The target is the nicotinate dehydrogenase small FeS subunit.

Target sequence: MLNEGDHLITGTFSVNGRSQSWSFFPEATLLHVLRDHGHTEVKNGCEEGECGACLVLLDGKPVPSCQVFAATARDREITTVRALGTIHAPHPIQEAFVEVGAVQCGFCTPGIVLATAALLRENPNPSDEDIIHALDGQKCRCTGYVKIIEAVRLAARRGRHE

Starting minibinder sequence: RSFKYLVYEAIYFAYIYIDDEDDRRRFEELLSKAKYYHKNGDEERAMEYIEMAYDFIEELMNR

Co-folded model of the target and the binder:
């Protein structure tokens, strides 16, 4: 419940192609606002921008939603991992990660898959160095970078199979 | 699809849809049983627990 000392602002958020109008405190993070409005696929992790659990795409660019004020994300396109396929219609990138075995504990993997989608959109034939650079902000303690690089390369190759 | 593929796929989607500790524990129990029976050569029971894990994920997905 709000009181007279607290002021909500209102904004329109486009999440996974759906436009929604939400009220939030001016200092609220994008992570907090997304979760409060049902996007629990965006996970609360380190809250310091290092683990990747809160990763979303903002206008196609990976951002740690815990480090972004919700107010700055108004009227921009937000993509969560739920937009990248379902268990009934899996996304080719997550299929590559599963096939390679680049899914150990699974905590960081959805964020890494999302970052991979952003990378491959801009660079469909990335070098290993390109992959490492693109994923530098995604610290996954359970899955080694060797398997992650293999999965990204497989996803890239399959995306170019024409 | 291999047993390993199904386990990794289930883990991936479970972390997307699971948001509380009780659901995580239930998923991990189902998966642990599937792995137990697979390791012991009981593929029929291993697949039953895999299917239960997938049903649980689908239930969570539809909220």
């Amino acid at each position: 419940m709000l009181n007279e000392g607290d002021h909500l602002i209102t904004g329109t958020f486009s999440v996974n192609g759906r436009s929604q109008s939400w009220s939030f405190f001016p200092e609220a993070t994008l992570l907090h606002v997304l979760r409060d409005h049902g996007h629990t696929e965006v996970k609360n992790g380190c809250e310091e921008g290092e683990c990747g659990a809160c990763l979303v795409l903002l206008d196609g660019k990976p951002v740690p939603s815990c480090q972004v004020f919700a107010a700055t994300a108004r009227d921009r396109e937000i993509t969560t991992v739920r937009a990248l396929g379902t268990i009934h219609a899996p996304h080719p990138i997550q299929e590559a990660f599963v096939e390679v075995g680049a899914v150990q504990c699974g905590f960081c993997t959805p964020g890494i898959v999302l970052a991979t989608a952003a990378l491959l959109r801009e660079n469909p034939n990335p070098s290993d160095e390109d992959i490492i650079h693109a994923l530098d902000g995604q610290k996954c303690r359970c899955t080694g970078y060797v398997k992650i690089i293999e999965a990204v390369r497989l996803a890239a190759r399959r995306g170019r199979h024409e | 699809r291999s047993f390993k593929y199904l386990v990794y796929e289930a883990i991936y989607f479970a972390y997307i849809y699971i948001d509380d500790e009780d659901d995580r524990r239930r998923f991990e129990e189902l998966l642990s049983k599937a792995k137990y029976y697979h390791k012991n050569g009981d593929e029929e029971r291993a697949m039953e627990y895999i299917e239960m894990a997938y049903d649980f994920i689908e239930e969570l997905m539809n909220r």

All structures and binding outcomes here are predictions from modeled complexes, not measurements.

## Round 1: Tyr15 and Asp19

The binder's Tyr15 changes to His and Asp19 to Leu. Tyr15, in helix 1, lies against target Cys105, Gly106 and Phe107, while Asp19, in the following loop, forms salt bridges with target Arg35 and Lys43. Calculations indicate that the pair disfavors complex formation. His15 preserves most of the tyrosine's contacts, but uncharged Leu19 cannot form either salt bridge, a likely cost.

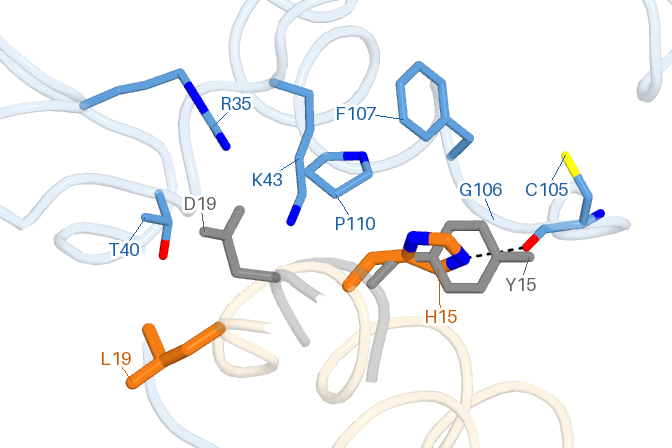
Tyr15 to His and Asp19 to Leu near target Arg35, Lys43 and Phe107, with old side chains gray, new ones orange and target residues blue. These views use one predicted model apiece and draw its polar contacts as dashes; the description keeps to bonds found in a majority of the models.

## Round 2: Arg1 and Glu9

Arg1 to Pro alters the N-terminus, which grazes target Glu95, and Glu9 to Asp shortens a helix 1 residue resting on target Val98. Against the starting design, predicted affinity falls. Asp9 adds a hydrogen bond to target Gln94, but Pro1 makes no lasting contact and binder Tyr12 leaves target Val113. Either mutation could be responsible.

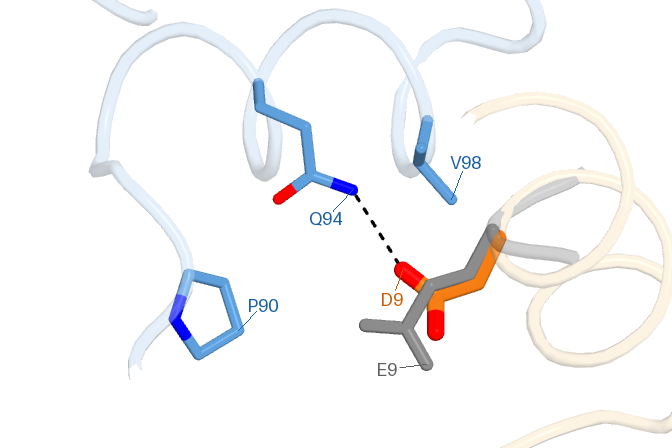
Glu9 to Asp beside target Gln94 and Val98.

## Round 3: Phe13 and Tyr15

Phe13 to Val accompanies Tyr15 to Leu. Phe13, in helix 1, covers target Thr86, Ile87 and Gln94, and Tyr15 meets the target's Cys105 loop. Modeled affinity decreases. Val13 reaches only Ile87, and Leu15 gives up a hydrogen bond to the Cys105 backbone. Binder Ile11 and Ile16 also lose packing, suggesting a more loosely seated helix.

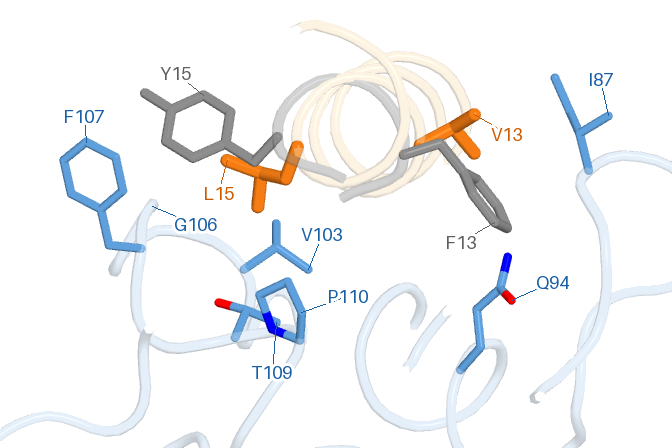
Tyr15 to Leu and Phe13 to Val near target Ile87, Gly106 and Pro110.

## Round 4: Tyr8 and Tyr15

Tyr8 to Asn and Tyr15 to Ser remove two rings from helix 1, one against target Gly101 and Val103, the other against target Cys105 to Phe107. Calculations indicate that this favors complex formation, and the variant becomes the current lead. Asn8 only brushes the target, while Ser15 hydrogen-bonds to the backbone of target Gly106 and touches Pro110. Smaller polar residues may fit these loops more comfortably, though their contributions cannot be separated.

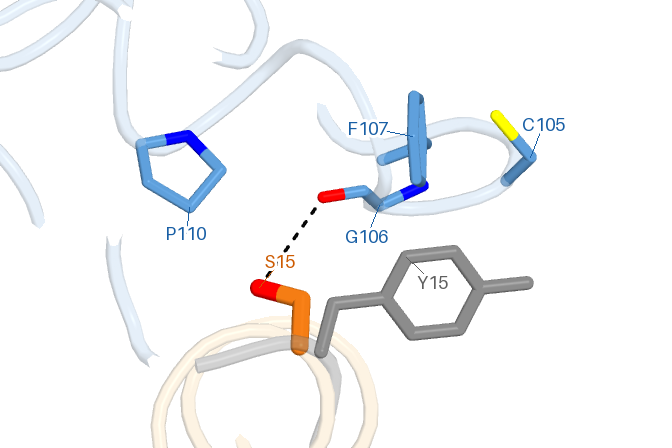
Tyr15 to Ser beside target Gly106 and Pro110.

## Round 5: Asn8 and Met61

Asn8 to Gln lengthens a residue that skims target Val98, Gly101 and Val103. Met61 to Phe replaces a helix 3 contact with target Ile87. With the current lead as baseline, predicted affinity holds about level, so neither is kept. Gln8 hydrogen-bonds to the Val103 backbone, and Phe61 shifts to target Thr86 and His88. Added contacts evidently need not bring a gain.

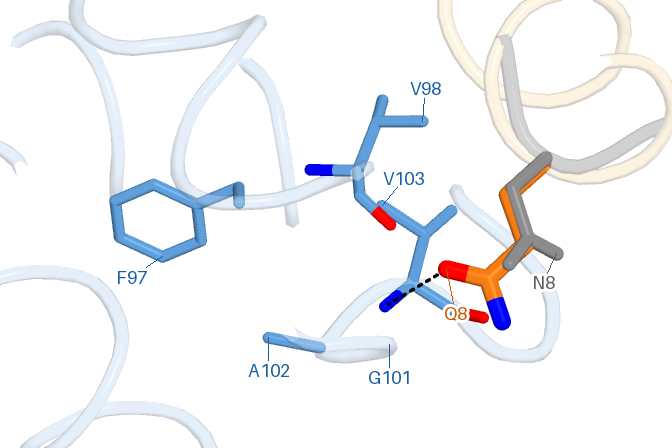
Asn8 to Gln near target Gly101 and Val103.

## Round 6: Tyr12 and Glu58

Tyr12 to Phe removes a hydroxyl from the helix 1 residue lying on target Gln94, Thr109, Pro110 and Val113. Glu58 to Asp, in helix 3, shortens a hydrogen-bonding partner of target His88. Expected affinity is roughly maintained, and the lead stands. Phe12 reaches the nonpolar target residues Phe97, Val98 and Val103, and Asp58 still bonds to His88. The hydroxyl appears dispensable, although weakened contacts at binder Ser15 and Ile16 may mask a benefit.

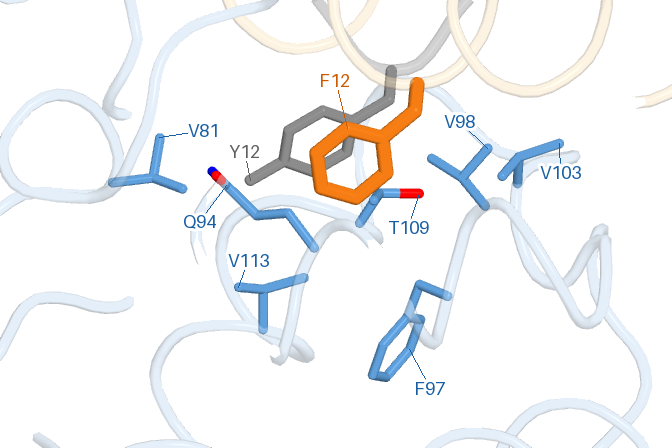
Tyr12 to Phe among target Phe97, Val98 and Val103.

## Round 7: Tyr5 and Asn8

Tyr5 to Arg replaces an early helix 1 ring lying on target Val98 and Glu99, and Asn8 to Tyr restores the original residue at a lightly touching position. In the calculations, the pair disfavors binding. Arg5 retains only Val98, forming no salt bridge with Glu99, and Tyr8 meets target Val98 and Gly101. Lost aromatic packing at 5 or renewed bulk at 8 could explain this.

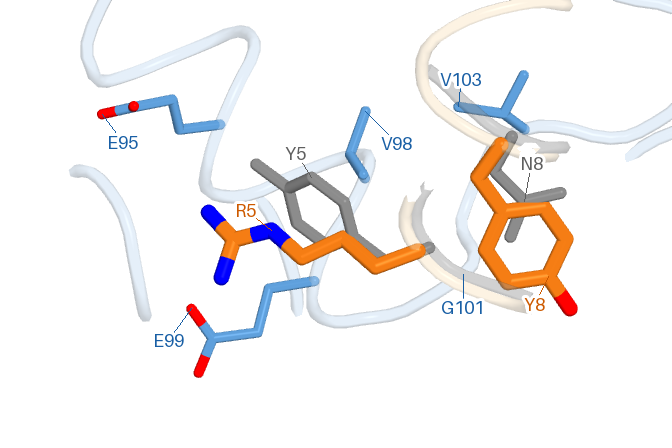
Tyr5 to Arg and Asn8 to Tyr near target Val98, Glu99 and Gly101.

## Round 8: Ile16 and Glu58

Ile16 to Lys is paired with Glu58 to Asp. Ile16, late in helix 1, sits against target Val81 and Pro110, while Glu58 contacts target Ile87 and His88. Relative to the current lead, predicted affinity drops sharply. No reliable bound arrangement emerges. Since Asp58 is tolerated in round 6, suspicion falls on lysine, which would bring positive charge to a nonpolar patch near target Arg82.

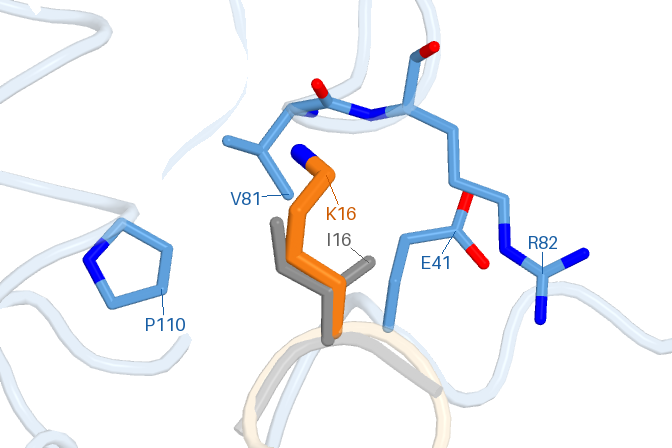
Ile16 to Lys, overlaid on the earlier design's pose, near target Val81, Arg82 and Pro110.

## Round 9: Tyr5 and Phe13

Tyr5 to Met and Phe13 to Val replace the rings over target Val98 and Glu99 and over target Thr86, Ile87 and Gln94, respectively. Computed affinity declines. Met5 holds only Glu99 and Val13 only Ile87. Both remain hydrophobic, so the missing property is probably the breadth of a ring.

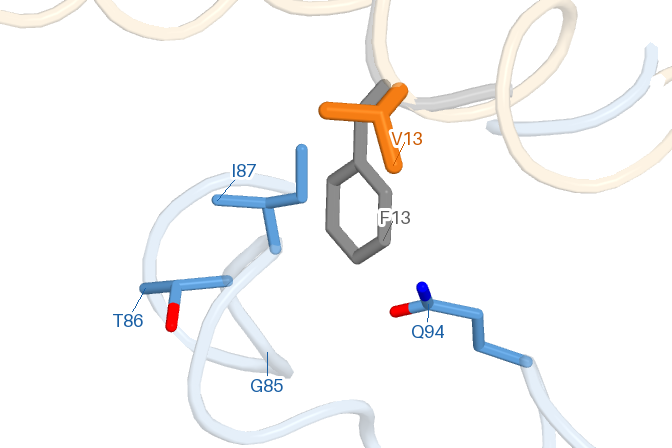
Phe13 to Val beside target Thr86, Ile87 and Gln94.

## Round 10: Tyr5 and Ile11

Tyr5 to Met returns, again replacing the ring on target Val98 and Glu99, now with Ile11 to Asn at a helix 1 contact with target Val103. Calculations point to less favorable complex formation. Met5 scarcely reaches Val98, and Asn11 has no stable partner. New hydrogen bonds from binder Asn8 and Tyr12 apparently cannot repay the lost nonpolar packing.

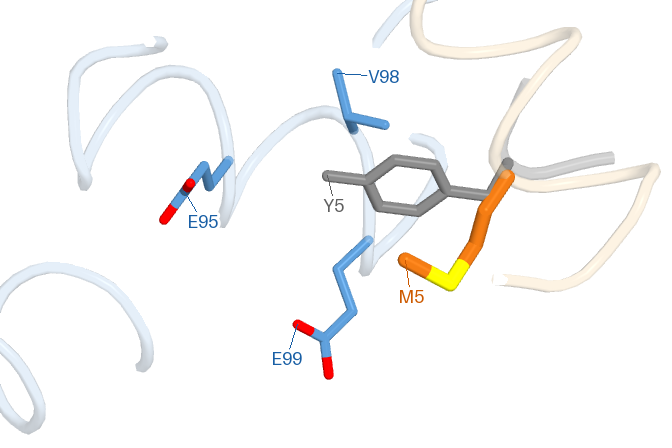
Tyr5 to Met near target Val98 and Glu99.

## Round 11: Phe13 and Glu58

Phe13 to Pro and Glu58 to Pro alter residues in helices 1 and 3 that both touch target Ile87. Compared with the current lead, predicted affinity falls steeply. The model cannot place the binder with confidence. Proline lacks the amide hydrogen needed for helical hydrogen bonding, so both helices may be distorted as well as stripped of contacts.

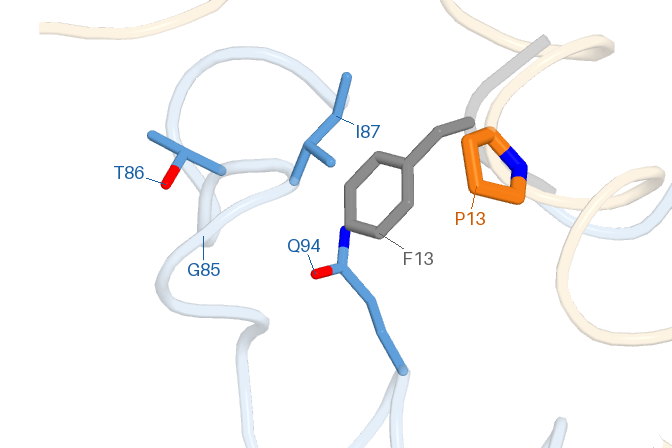
Phe13 to Pro near target Thr86, Ile87 and Gln94.

## Round 12: Glu9 and Ile11

Glu9 to Trp and Ile11 to Asn change the residues resting on target Val98 and Val103, respectively. Expected affinity decreases greatly. Trp9 spreads across target Pro90, Gln94, Glu95 and Val98, while Asn11 leaves Val103. Binder Tyr12 and Phe13 each lose a packing contact, so the bulky indole may be displacing useful neighbors.

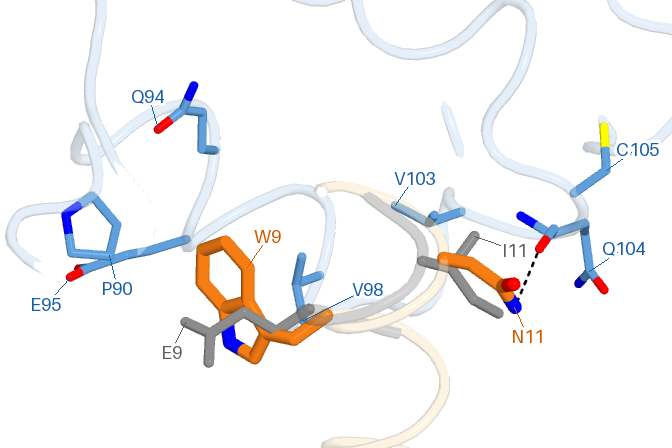
Glu9 to Trp and Ile11 to Asn near target Gln94, Val98 and Val103.

## Round 13: Phe13 and Ile57

Phe13 to Val is combined with Ile57 to Phe in helix 3. Both original residues lie against target Ile87. Calculations indicate that the combination strongly disfavors binding. Both replacements still touch Ile87, but Val13 loses target Thr86 and Gln94, and binder Tyr12 and Ser15 leave target Pro110. A ring at 57 may shift the helices rather than replace the ring removed from 13.

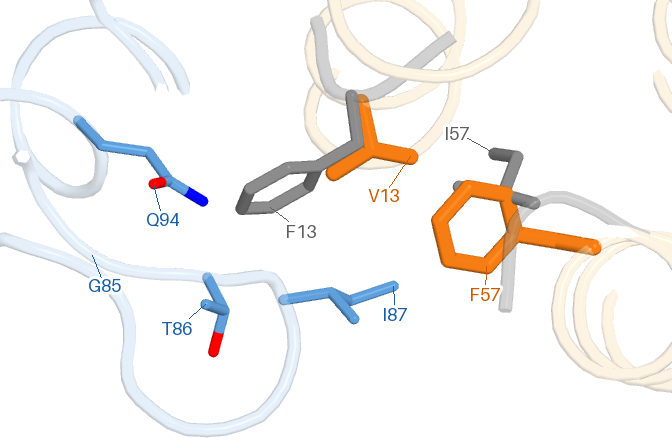
Phe13 to Val and Ile57 to Phe around target Ile87.

## Round 14: Asp19 and Glu58

Asp19 to Leu and Glu58 to Ala remove two carboxylates, one paired with target Arg35 and Lys43, the other with target His88. Taking the current lead as baseline, the mutations lower predicted affinity. Leu19 keeps only packing against target Thr40, and Ala58 hardly reaches His88. The missing polar interactions are the probable cause.

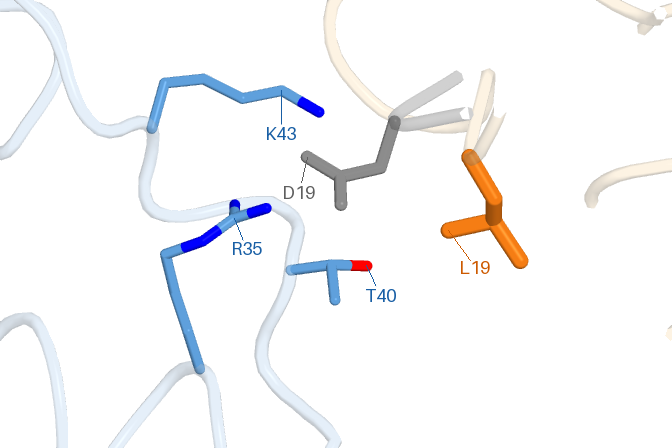
Asp19 to Leu near target Arg35, Thr40 and Lys43.

## Round 15: Glu9 and Ile18

Glu9 to Asp, beside target Val98, comes with Ile18 to Thr, at a loop residue whose backbone hydrogen-bonds to target Lys43. Modeled affinity is essentially maintained, and neither mutation is carried forward. Asp9 again bonds to target Gln94. Thr18 preserves the Lys43 bond, as suits an interaction that needs no particular side chain. This hints that Pro1 caused the loss in round 2, though the backgrounds differ.

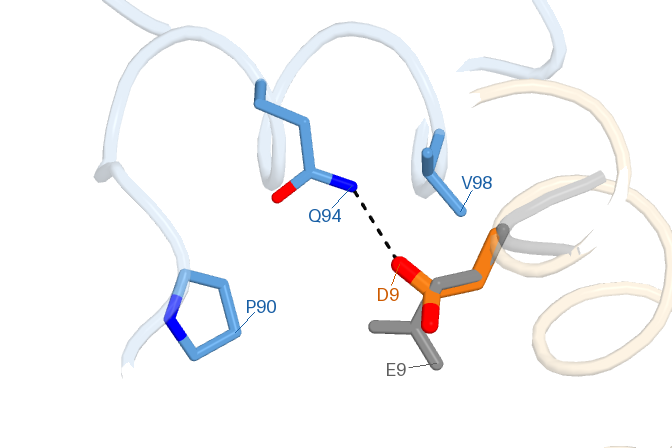
Glu9 to Asp near target Pro90, Gln94 and Val98.

## Round 16: Phe13 and Asp19

Phe13 to Asn and Asp19 to Gln put amides in place of the ring on target Thr86, Ile87 and Gln94 and the charge facing target Arg35 and Lys43. The calculated complex is less favorable. Asn13 touches only Ile87, and Gln19 trades both salt bridges for a hydrogen bond to target Thr40. Neutral polar groups seem to replace neither ring nor charge.

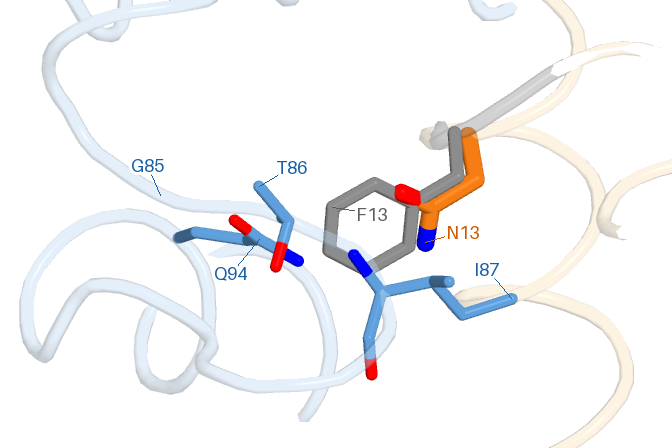
Phe13 to Asn beside target Thr86, Ile87 and Gln94.

## Round 17: Tyr12 and Ile16

Tyr12 to Leu and Ile16 to Gln alter successive turns of helix 1. Both original residues touch target Pro110, with Tyr12 also reaching Gln94, Thr109 and Val113, and Ile16 reaching Val81. Against the current lead, predicted affinity rises, and this variant takes its place.

Leu12 nestles against target Val98 and Val103 while keeping Gln94 and Thr109. Gln16 retains Val81 and hydrogen-bonds to target Gln94 and, through a backbone interaction, Arg82. Binder Asn8 gains a bond to the Val98 backbone. Better fit plausibly outweighs the losses, which include the salt bridge from binder Asp19 to target Lys43.

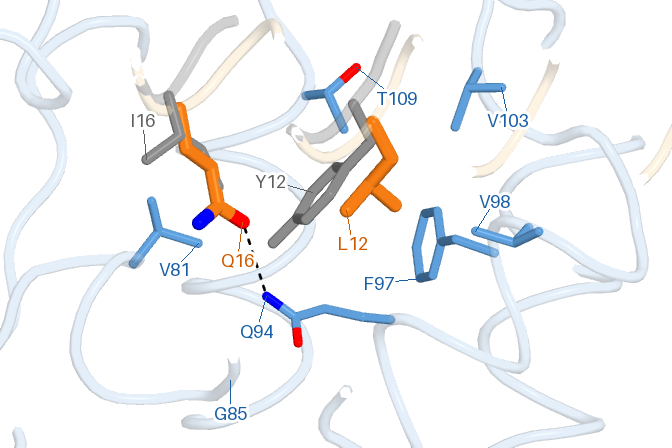
Tyr12 to Leu and Ile16 to Gln among target Val81, Gln94, Val98 and Val103.

## Round 18: Gln16 and Ile57

Gln16 to Phe replaces the hydrogen-bonding partner of target Gln94, and Ile57 to Phe enlarges a contact with target Ile87. Expected affinity decreases sharply. Phe16 touches target Val81, Gln94 and Pro110 but cannot keep the Gln94 bond, and binder Glu58 loses packing against target His88. Phe57 also accompanies the large loss in round 13, making it a suspect, though its own contact explains little.

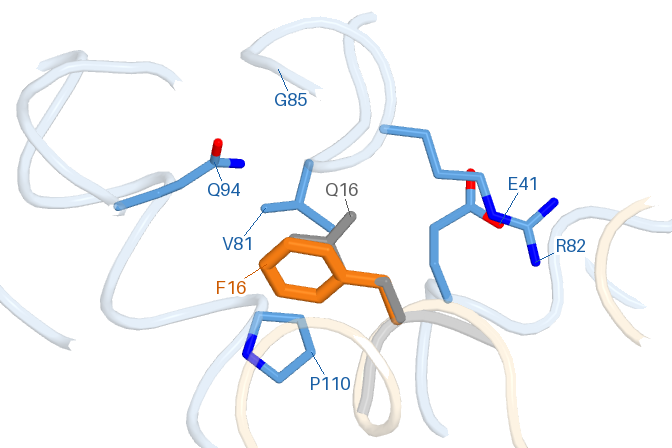
Gln16 to Phe near target Val81, Gln94 and Pro110.

## Round 19: Glu9 and Gln16

Glu9 to Asn changes a residue now touching target Ile87 and Val98, and Gln16 to Ile restores the original residue beside target Val81. Calculations indicate a roughly neutral effect, so the lead is retained. Asn9 bonds to the Ile87 backbone, while Ile16 keeps Val81 and makes a backbone hydrogen bond to target Lys43. Either these contacts compensate for Gln16, or Leu12 supplies much of the gain in round 17.

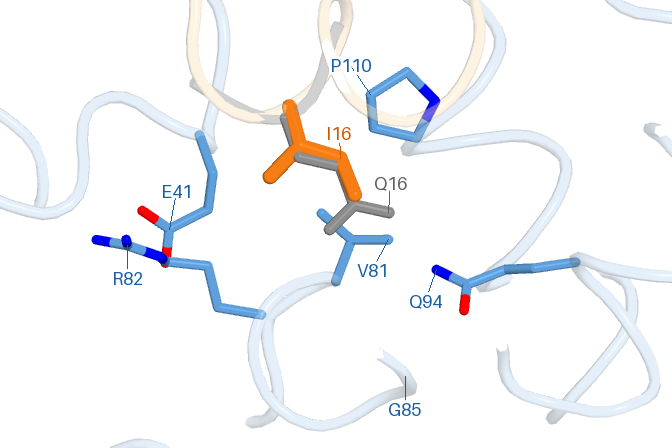
Gln16 to Ile near target Val81, Arg82 and Gln94.

## The final design

The best design comes from round 17 and carries Tyr8 to Asn, Tyr12 to Leu, Tyr15 to Ser and Ile16 to Gln. It is predicted to bind far better than the starting design, through a confidently modeled interface.

Final sequence: RSFKYLVNEAILFASQYIDDEDDRRRFEELLSKAKYYHKNGDEERAMEYIEMAYDFIEELMNR

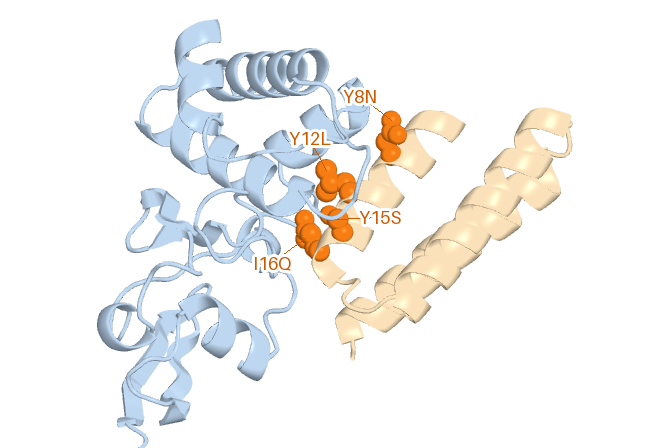
The final complex, with the target pale blue, the binder pale orange and side chains that differ from the start as orange spheres.

## What the target wants

The predictions, all drawn from paired mutations, favor an interface carried mainly by helix 1. They support aromatic rings at binder position 5, over target Val98 and Glu99, and at 13, over target Thr86, Ile87 and Gln94. Aliphatic residues suit 11 and 12, near target Val103, while small polar residues suit 8 and 15, where they can reach the target backbone. Position 16 accepts Gln or Ile against target Val81. Beyond this helix, the models favor Asp19 facing target Arg35, Ile57 against target Ile87, and an acid at 58 for target His88.

They argue against shrinking Phe13, neutralizing Asp19 or making position 11 polar. The largest predicted losses accompany helical prolines, Lys or Phe at 16, Trp at 9 and Phe at 57.